Client: The target is a DUF2059 domain-containing protein with this sequence: MRKAAAIALGLLLAVNVHAQDSKQESVEALLEASDADAMVDTLYSQMNQMIEGMGRQLGIKPDEQPMFDAYMNNVFTTMKEDMSWAKMKGPMIEIYSKHYSEEEVQDMLAFYQSKSGQSMVAKMPAVMADSMQVSQQLLQAFLPKVQVMAQELQVQLQNHRTKQ

The starting design is a 67-residue minibinder: SAAIALALASAMFRVMTRPVLEILRAQEERNGGGETEEERRERRRRAREFLLQFAPVMLSAVALYSV

Here is the predicted structure of the unmutated complex.
Amino acid sequence: MRKAAAIALGLLLAVNVHAQDSKQESVEALLEASDADAMVDTLYSQMNQMIEGMGRQLGIKPDEQPMFDAYMNNVFTTMKEDMSWAKMKGPMIEIYSKHYSEEEVQDMLAFYQSKSGQSMVAKMPAVMADSMQVSQQLLQAFLPKVQVMAQELQVQLQNHRTKQ
Amino acid sequence: SAAIALALASAMFRVMTRPVLEILRAQEERNGGGETEEERRERRRRAREFLLQFAPVMLSAVALYSV
Repeated sequence: MRKAAAIALGLLLAVNVHAQDSKQESVEALLEASDADAMVDTLYSQMNQMIEGMGRQLGIKPDEQPMFDAYMNNVFTTMKEDMSWAKMKGPMIEIYSKHYSEEEVQDMLAFYQSKSGQSMVAKMPAVMADSMQVSQQLLQAFLPKVQVMAQELQVQLQNHRTKQ
Repeated sequence: SAAIALALASAMFRVMTRPVLEILRAQEERNGGGETEEERRERRRRAREFLLQFAPVMLSAVALYSV
């Protein structure tokens, strides 16, 4: 009785460990099929473009530019190393494994491996570019409204302060 | 996928906040007491506009997930 129970417990533990390893492999395949590393590279490329324009927008003088560039390049390079896909992948595999079932992971993976899924991944850069254009247009229309609201608040605050 | 992109874009925004503040501080110290309030307000406005450029990146990450 005790020997049979110990063998059964050992088999149950071995099955659970194998299922967890298989699920982590399934999640890894999912993240690879979704092209997560290319997405991270795209975001860093966009940040680099914004950094190149930062000096002009912030009014950095030509004699300050070399010190500014050195500082920003050091920050950017360090961020790419410390917040890389290589460092995110392990934690993301654990997070997906925790929240999704094996069946859900396999269903998502099957989609990304399908013809439509591969088409979607290949088109993501173009969809992102068009989405950013729409987002910028909405922001350009929104910001003047916030400026008016801020002016109204400033008047209200000045009126409140003069009452005291 | 969209969650990863949004988290990274948010991290980029937070990381860039520090350099922007350091630049503002250095420019205020260089000008000392000779800076007008209008010059200070204009520098802060440009810094705010730079940081707002991260909003399109965050919105685009959401749009990619929604497709």

How does it sit on the target?

Consultant: Every structure and outcome here is a computational prediction, not a measurement. The binder uses two helices. Along the first, I4, L8, M12 and M16 meet a greasy, methionine-rich target surface, P19 lies against target Y71, and R30 pairs with target E64. On the second, F50 and F54 flank target M50, while later residues reach the target stretch from M124 to L143. This design is our first template, the running best on which each variant is built.

Client: What happens with A5→G + L8→I?

Consultant: It gives a predicted loss. Binder A5 rests on target M39, and L8 sits among target V40, L43, Y44 and M83, but the variant cannot be placed reliably. Glycine may loosen the helix, or branched isoleucine may fit poorly.

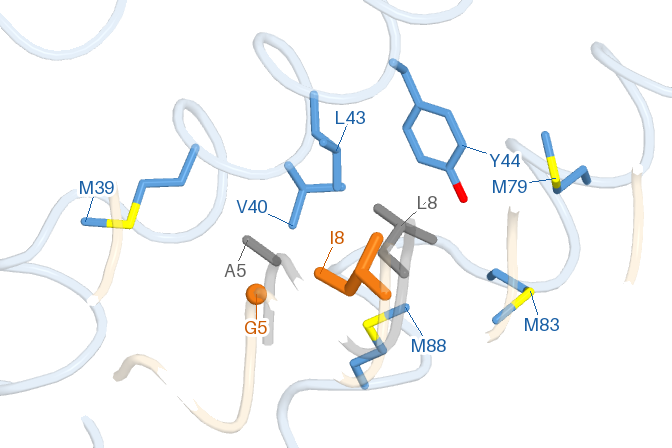
Binder A5→G + L8→I near target M39, V40, L43, Y44 and M83, with old side chains gray, new ones orange and target residues blue. Each close-up shows one of several predicted models, with close polar atoms joined by dashes; the description keeps to bonds found in a majority of the models.

Client: And L8→M + F50→V?

Consultant: A predicted loss again, with no dependable pose. Methionine keeps position 8 greasy, while valine probably lacks the reach of binder F50 across target M50, M54 and Q57. Either substitution could be responsible.

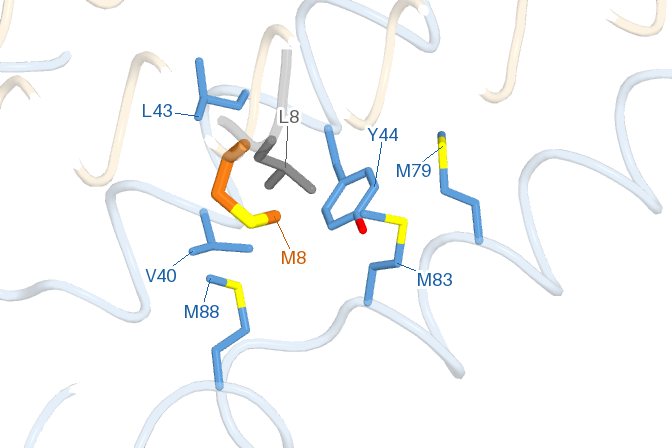
Binder L8→M among target V40, L43, Y44 and M83.

Client: How about R30→Y + F54→I?

Consultant: The predicted loss is large, and the placement is uncertain. Tyrosine cannot reproduce the salt bridge from binder R30 to target E64, and isoleucine removes the ring that lies on target M50.

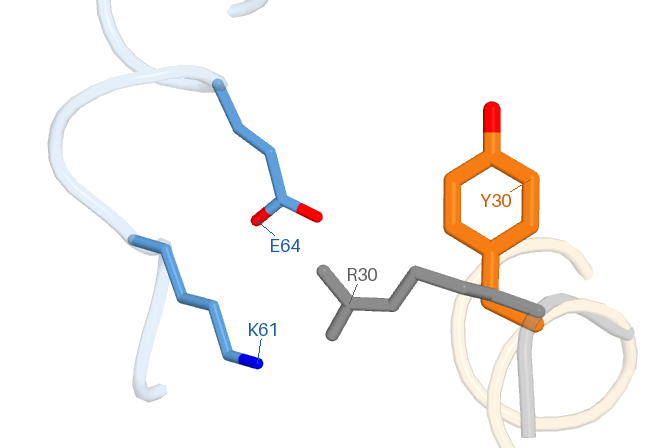
Binder R30→Y, laid onto the earlier design's pose, beside target K61 and E64.

Client: What does I23→M + F54→M do?

Consultant: It also brings a large predicted loss. In the template, binder I23 nestles against target L58, I60 and F68, and F54 against target M50. The variant has no trustworthy pose, suggesting that being hydrophobic is not enough at one or both positions.

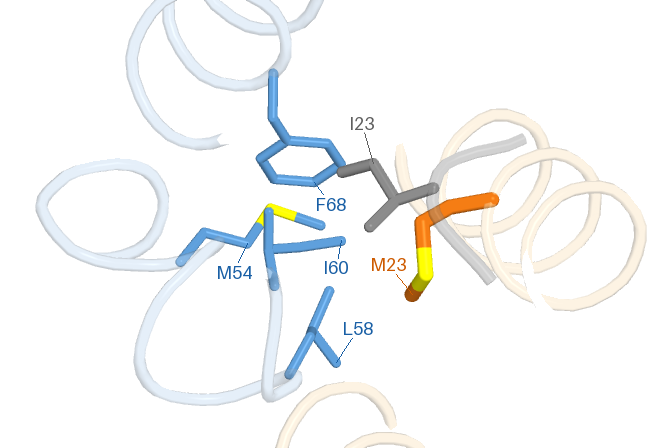
Binder I23→M near target L58, I60 and F68.

Client: And R30→I + F54→L?

Consultant: Another large predicted loss, without a reliable arrangement to inspect. The binder gives up both the charge facing target E64 and the aromatic ring beside target M50.

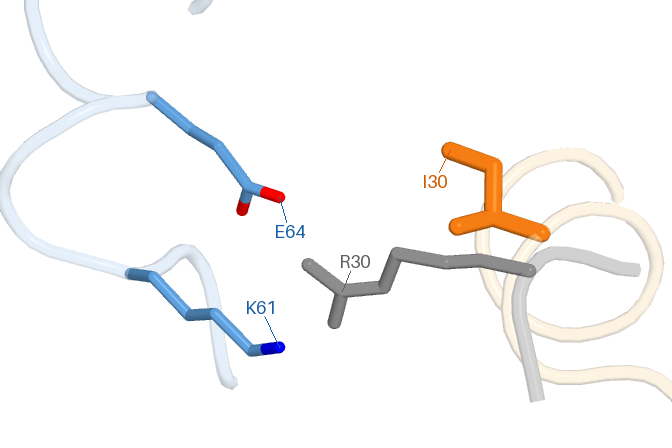
Binder R30→I beside target K61 and E64.

Client: What about I23→V + F54→S?

Consultant: This too is a large predicted loss, with the pose unresolved. Valine offers less surface to target L58 and F68, and small, polar serine is a poor partner for target M50. Every large loss so far replaces binder F54, which implicates its ring, though no variant changes it alone.

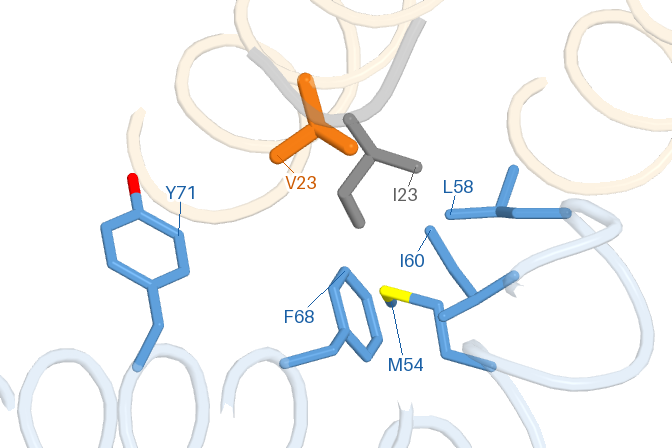
Binder I23→V near target L58, I60, F68 and Y71.

Client: How does R44→H + F50→W fare?

Consultant: It yields a predicted gain and becomes the template. Binder position 44 has no lasting target contact either way. W50 keeps the contacts with target M50, M54 and Q57, adds I51 and L58, and donates a hydrogen bond to the backbone of target M50. Its broader ring and NH group are the likelier explanation, although both substitutions carry forward.

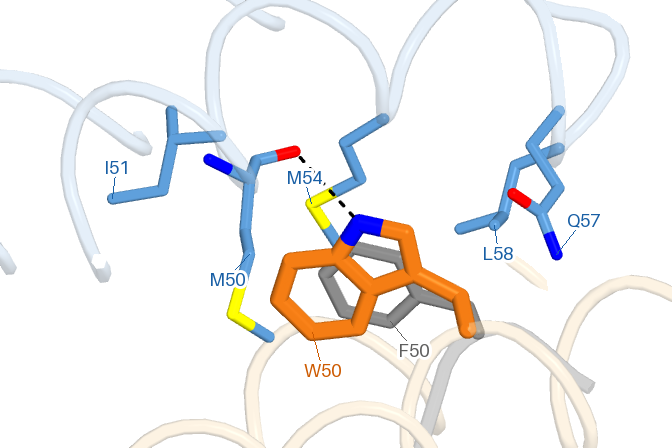
Binder F50→W among target M50, I51, M54, Q57 and L58.

Client: What follows from P19→G + E22→K?

Consultant: A predicted loss. Binder P19 presses on target Y71 and M72, which glycine only grazes. K22 picks up a contact with target Y71, but binder M16 and V20 lose theirs with target M54 and L58. Glycine may leave this stretch too flexible or underfilled.

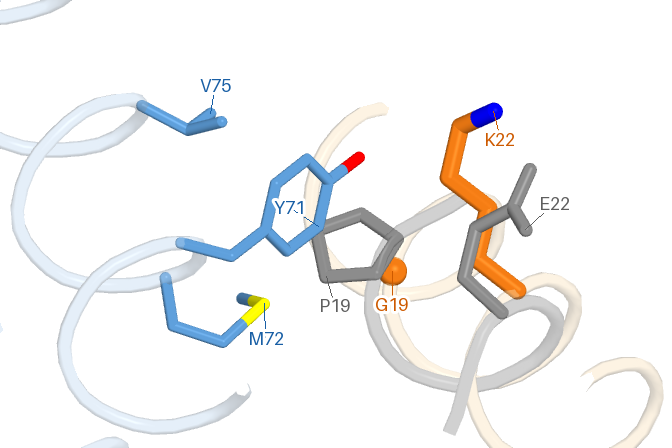
Binder P19→G + E22→K near target Y71, M72 and V75.

Client: And P19→A alone?

Consultant: That is a predicted gain, so A19 joins the template. Alanine keeps the contact with target Y71 but not M72. Binder I23 now reaches target Y71 and F54 reaches target M47, though some other contacts lapse. Alanine plausibly helps by restoring the helical backbone hydrogen bond that proline cannot make, without glycine's flexibility.

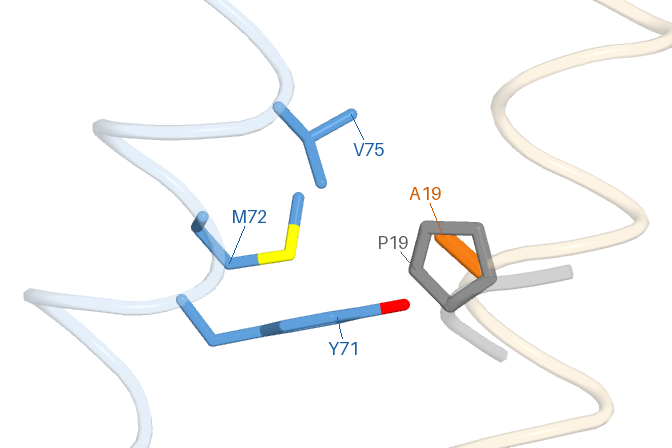
Binder P19→A near target Y71, M72 and V75.

Client: What about A19→L + R46→M?

Consultant: The pair produces a predicted loss. L19 extends to target V75, but binder I23 loses target Y71. M46 still lies against target Q57 and keeps its backbone hydrogen bond, yet lacks the bond from arginine's side chain to that residue's backbone. Either change might carry the cost.

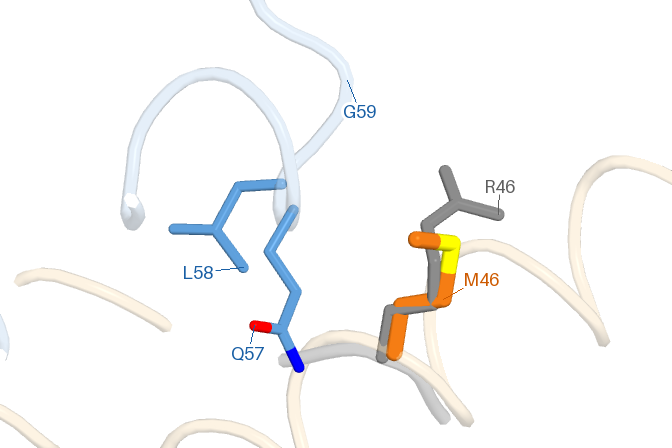
Binder R46→M beside target Q57, L58 and G59.

Client: And A19→R + V57→A?

Consultant: A predicted loss here as well. R19 forms a hydrogen bond with target Y71, but binder I23 again loses that ring. Meanwhile, trimming binder V57 leaves only a glancing touch on target M132. A new hydrogen bond evidently need not make up for lost packing.

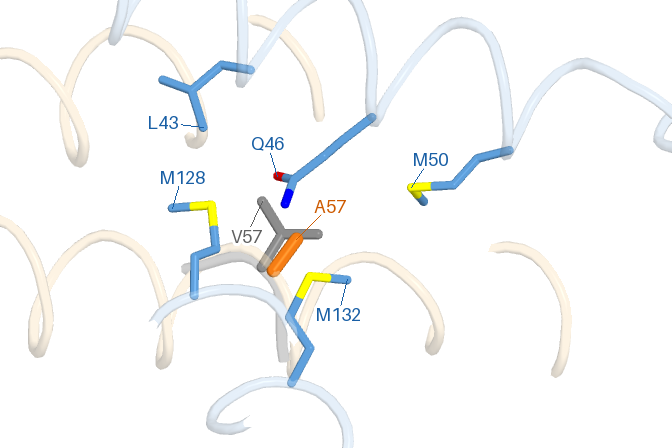
Binder V57→A near target Q46, M50 and M132.

Client: What does A19→L + P56→M give?

Consultant: Essentially no predicted change, and the template stays. L19 touches target M72 and V75 as well as Y71, while M56 keeps target L139 but drops S135 and Q136. Leucine at 19 is therefore tolerable in this pairing, although opposing effects could be cancelling.

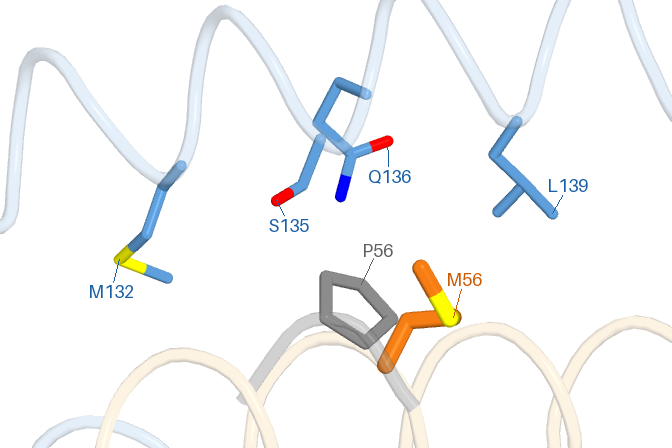
Binder P56→M near target S135, Q136 and L139.

Client: How about A61→V?

Consultant: The prediction is level, so A61 remains. Alanine only brushes target L43 and M128, and valine only brushes L43. The extra bulk apparently finds little to engage.

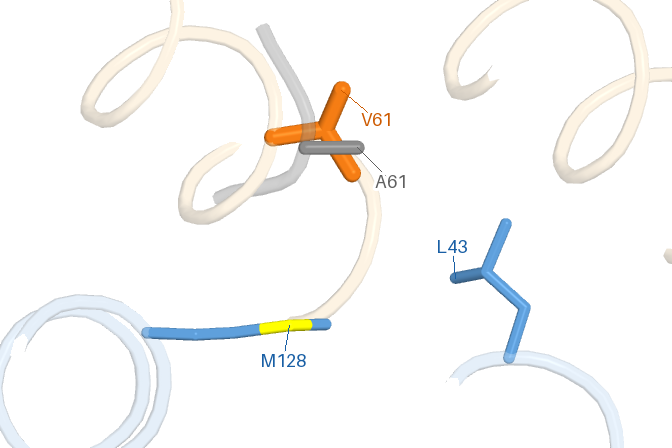
Binder A61→V near target L43 and M128.

Client: And R30→S + W50→M?

Consultant: This comes out as a predicted loss. Serine gives up the salt bridge to target E64. Methionine touches target M54, Q57 and L58, but loses target M50 and I51, along with tryptophan's hydrogen bond. Both missing polar links could matter.

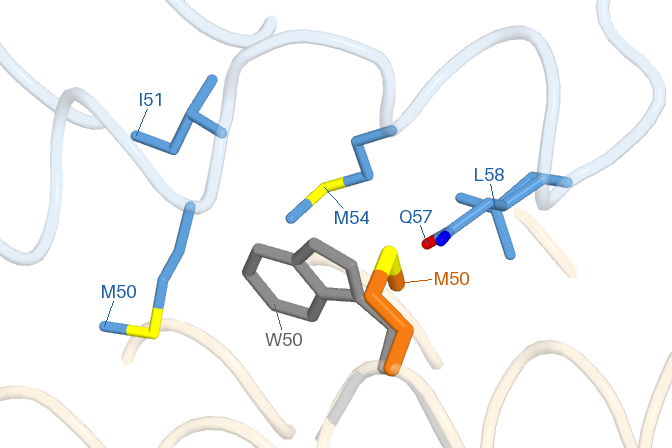
Binder W50→M among target M50, I51, M54, Q57 and L58.

Client: What happens with S1→W + Q53→S?

Consultant: A large predicted loss results, and no pose is convincing. In the template, the backbone of binder S1 forms a hydrogen bond with target Y96, and Q53 leans on target M50. Tryptophan may crowd the tip, or serine may leave a gap beside that methionine.

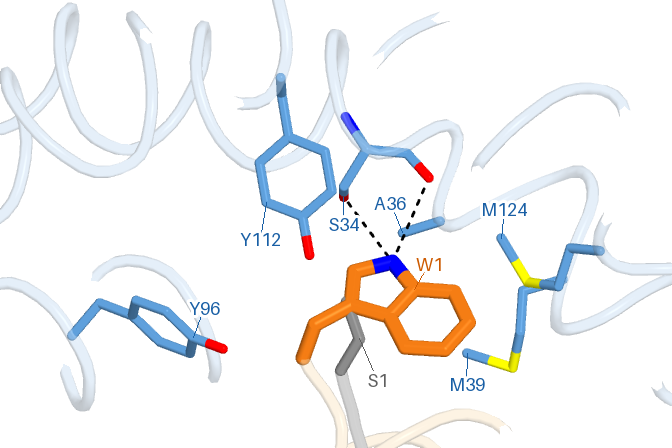
Binder S1→W near target S34, M39, Y96 and Y112.

Client: What about L59→I + Y65→F?

Consultant: It is predicted to be neutral and is not kept. Binder position 59 still meets target S135, and the ring at 65 still meets target M39 and M124. The tyrosine hydroxyl seems dispensable in this template.

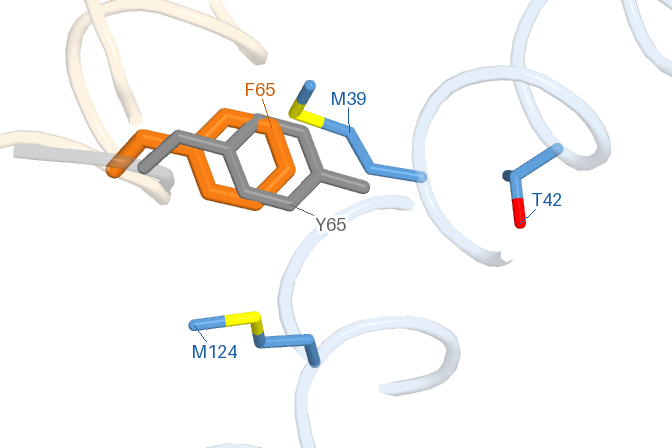
Binder Y65→F near target M39, T42 and M124.

Client: And W50→F by itself?

Consultant: Reverting causes a predicted loss. Phenylalanine retains target M50, M54 and Q57, but loses I51 and the hydrogen bond to the target backbone. Because binder H44 stays in place, this isolates tryptophan's advantage over phenylalanine.

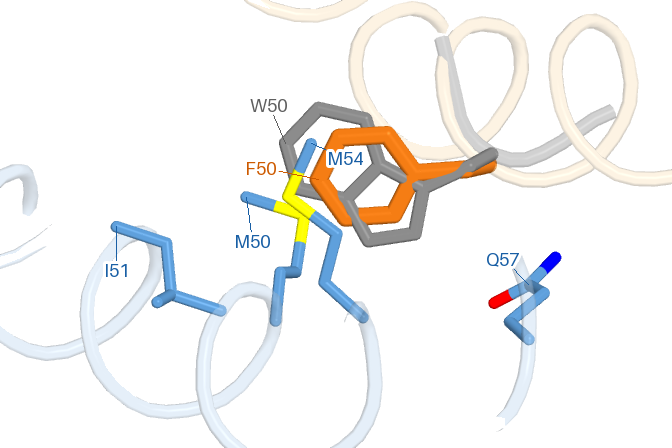
Binder W50→F among target M50, I51, M54 and Q57.

Client: How does A3→P + P56→E turn out?

Consultant: It earns a predicted gain, and both substitutions enter the template. Binder P3 skims target Y96, where alanine has no persistent contact. E56 gives up proline's contacts with target S135, Q136 and L139 and makes no steady new ones, so the contacts do not explain the result. One possibility is that proline is easier to accommodate near the start of a helix than in its middle.

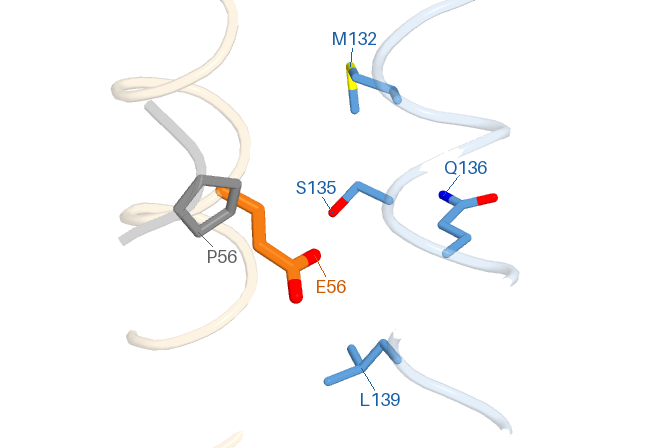
Binder P56→E near target S135, Q136 and L139.

Client: And V57→S?

Consultant: No appreciable change is predicted, so V57 stays. Serine still touches target M50 and exchanges valine's packing against target Q46 for a hydrogen bond, apparently an even trade.

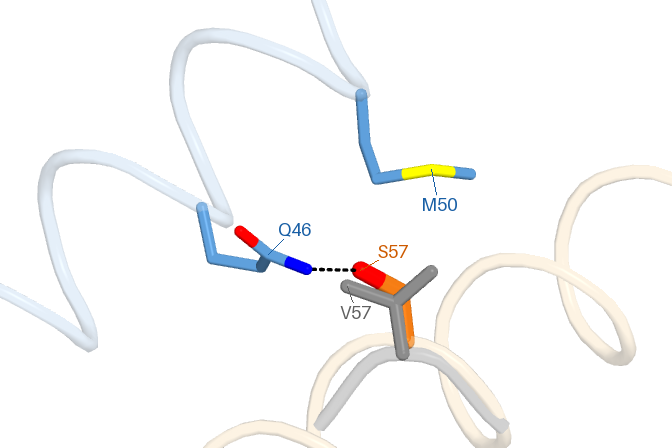
Binder V57→S beside target Q46 and M50.

Client: Which design comes out best overall?

Consultant: The one carrying A3→P + P19→A + R44→H + F50→W + P56→E, a large predicted gain over the start with a confidently modelled interface. Its sequence is: SAPIALALASAMFRVMTRAVLEILRAQEERNGGGETEEERRERHRRAREWLLQFAEVMLSAVALYSV

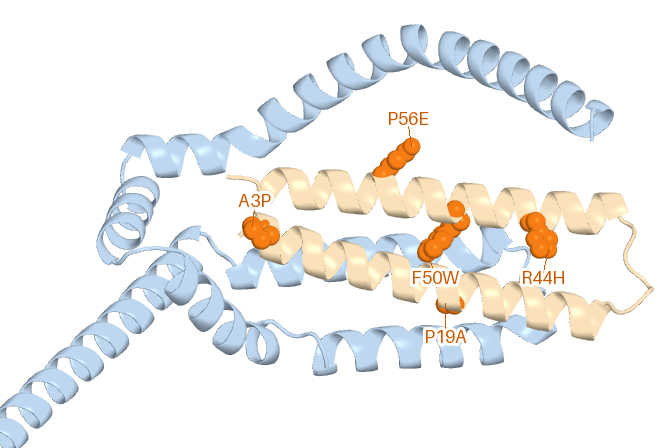
The whole final complex, with the target pale blue, the binder pale orange and side chains that differ from the start as orange spheres.

Client: What does this target want from a binder?

Consultant: The predictions favor hydrophobic helical faces against its methionine-rich surface. Binder I4, L8, M12, M16 and I23 supply that face on the first helix, covering target residues that include M39, L43, M47 and F68. On the second, the best-supported choice is tryptophan at 50, which combines broad packing with a hydrogen bond to the backbone of target M50. Phenylalanine at binder 54 looks important too, though the evidence comes only from paired substitutions.

Small, helix-friendly alanine is favored at binder 19, facing target Y71, and larger residues there bring no predicted gain in the pairings tried. The favored design also keeps polar links from binder S1 to target Y96, R30 to target D63 and E64, and R46 to target Q57. P3 and E56 are supported only as a pair, while binder positions 57, 59, 61 and 65 accept some modest changes.

The predictions argue against shrinking binder W50 and, less directly, against replacing F54, disturbing L8, putting glycine in the first helix, removing the contacting arginines, or combining a bulky first residue with a shortened side chain at 53.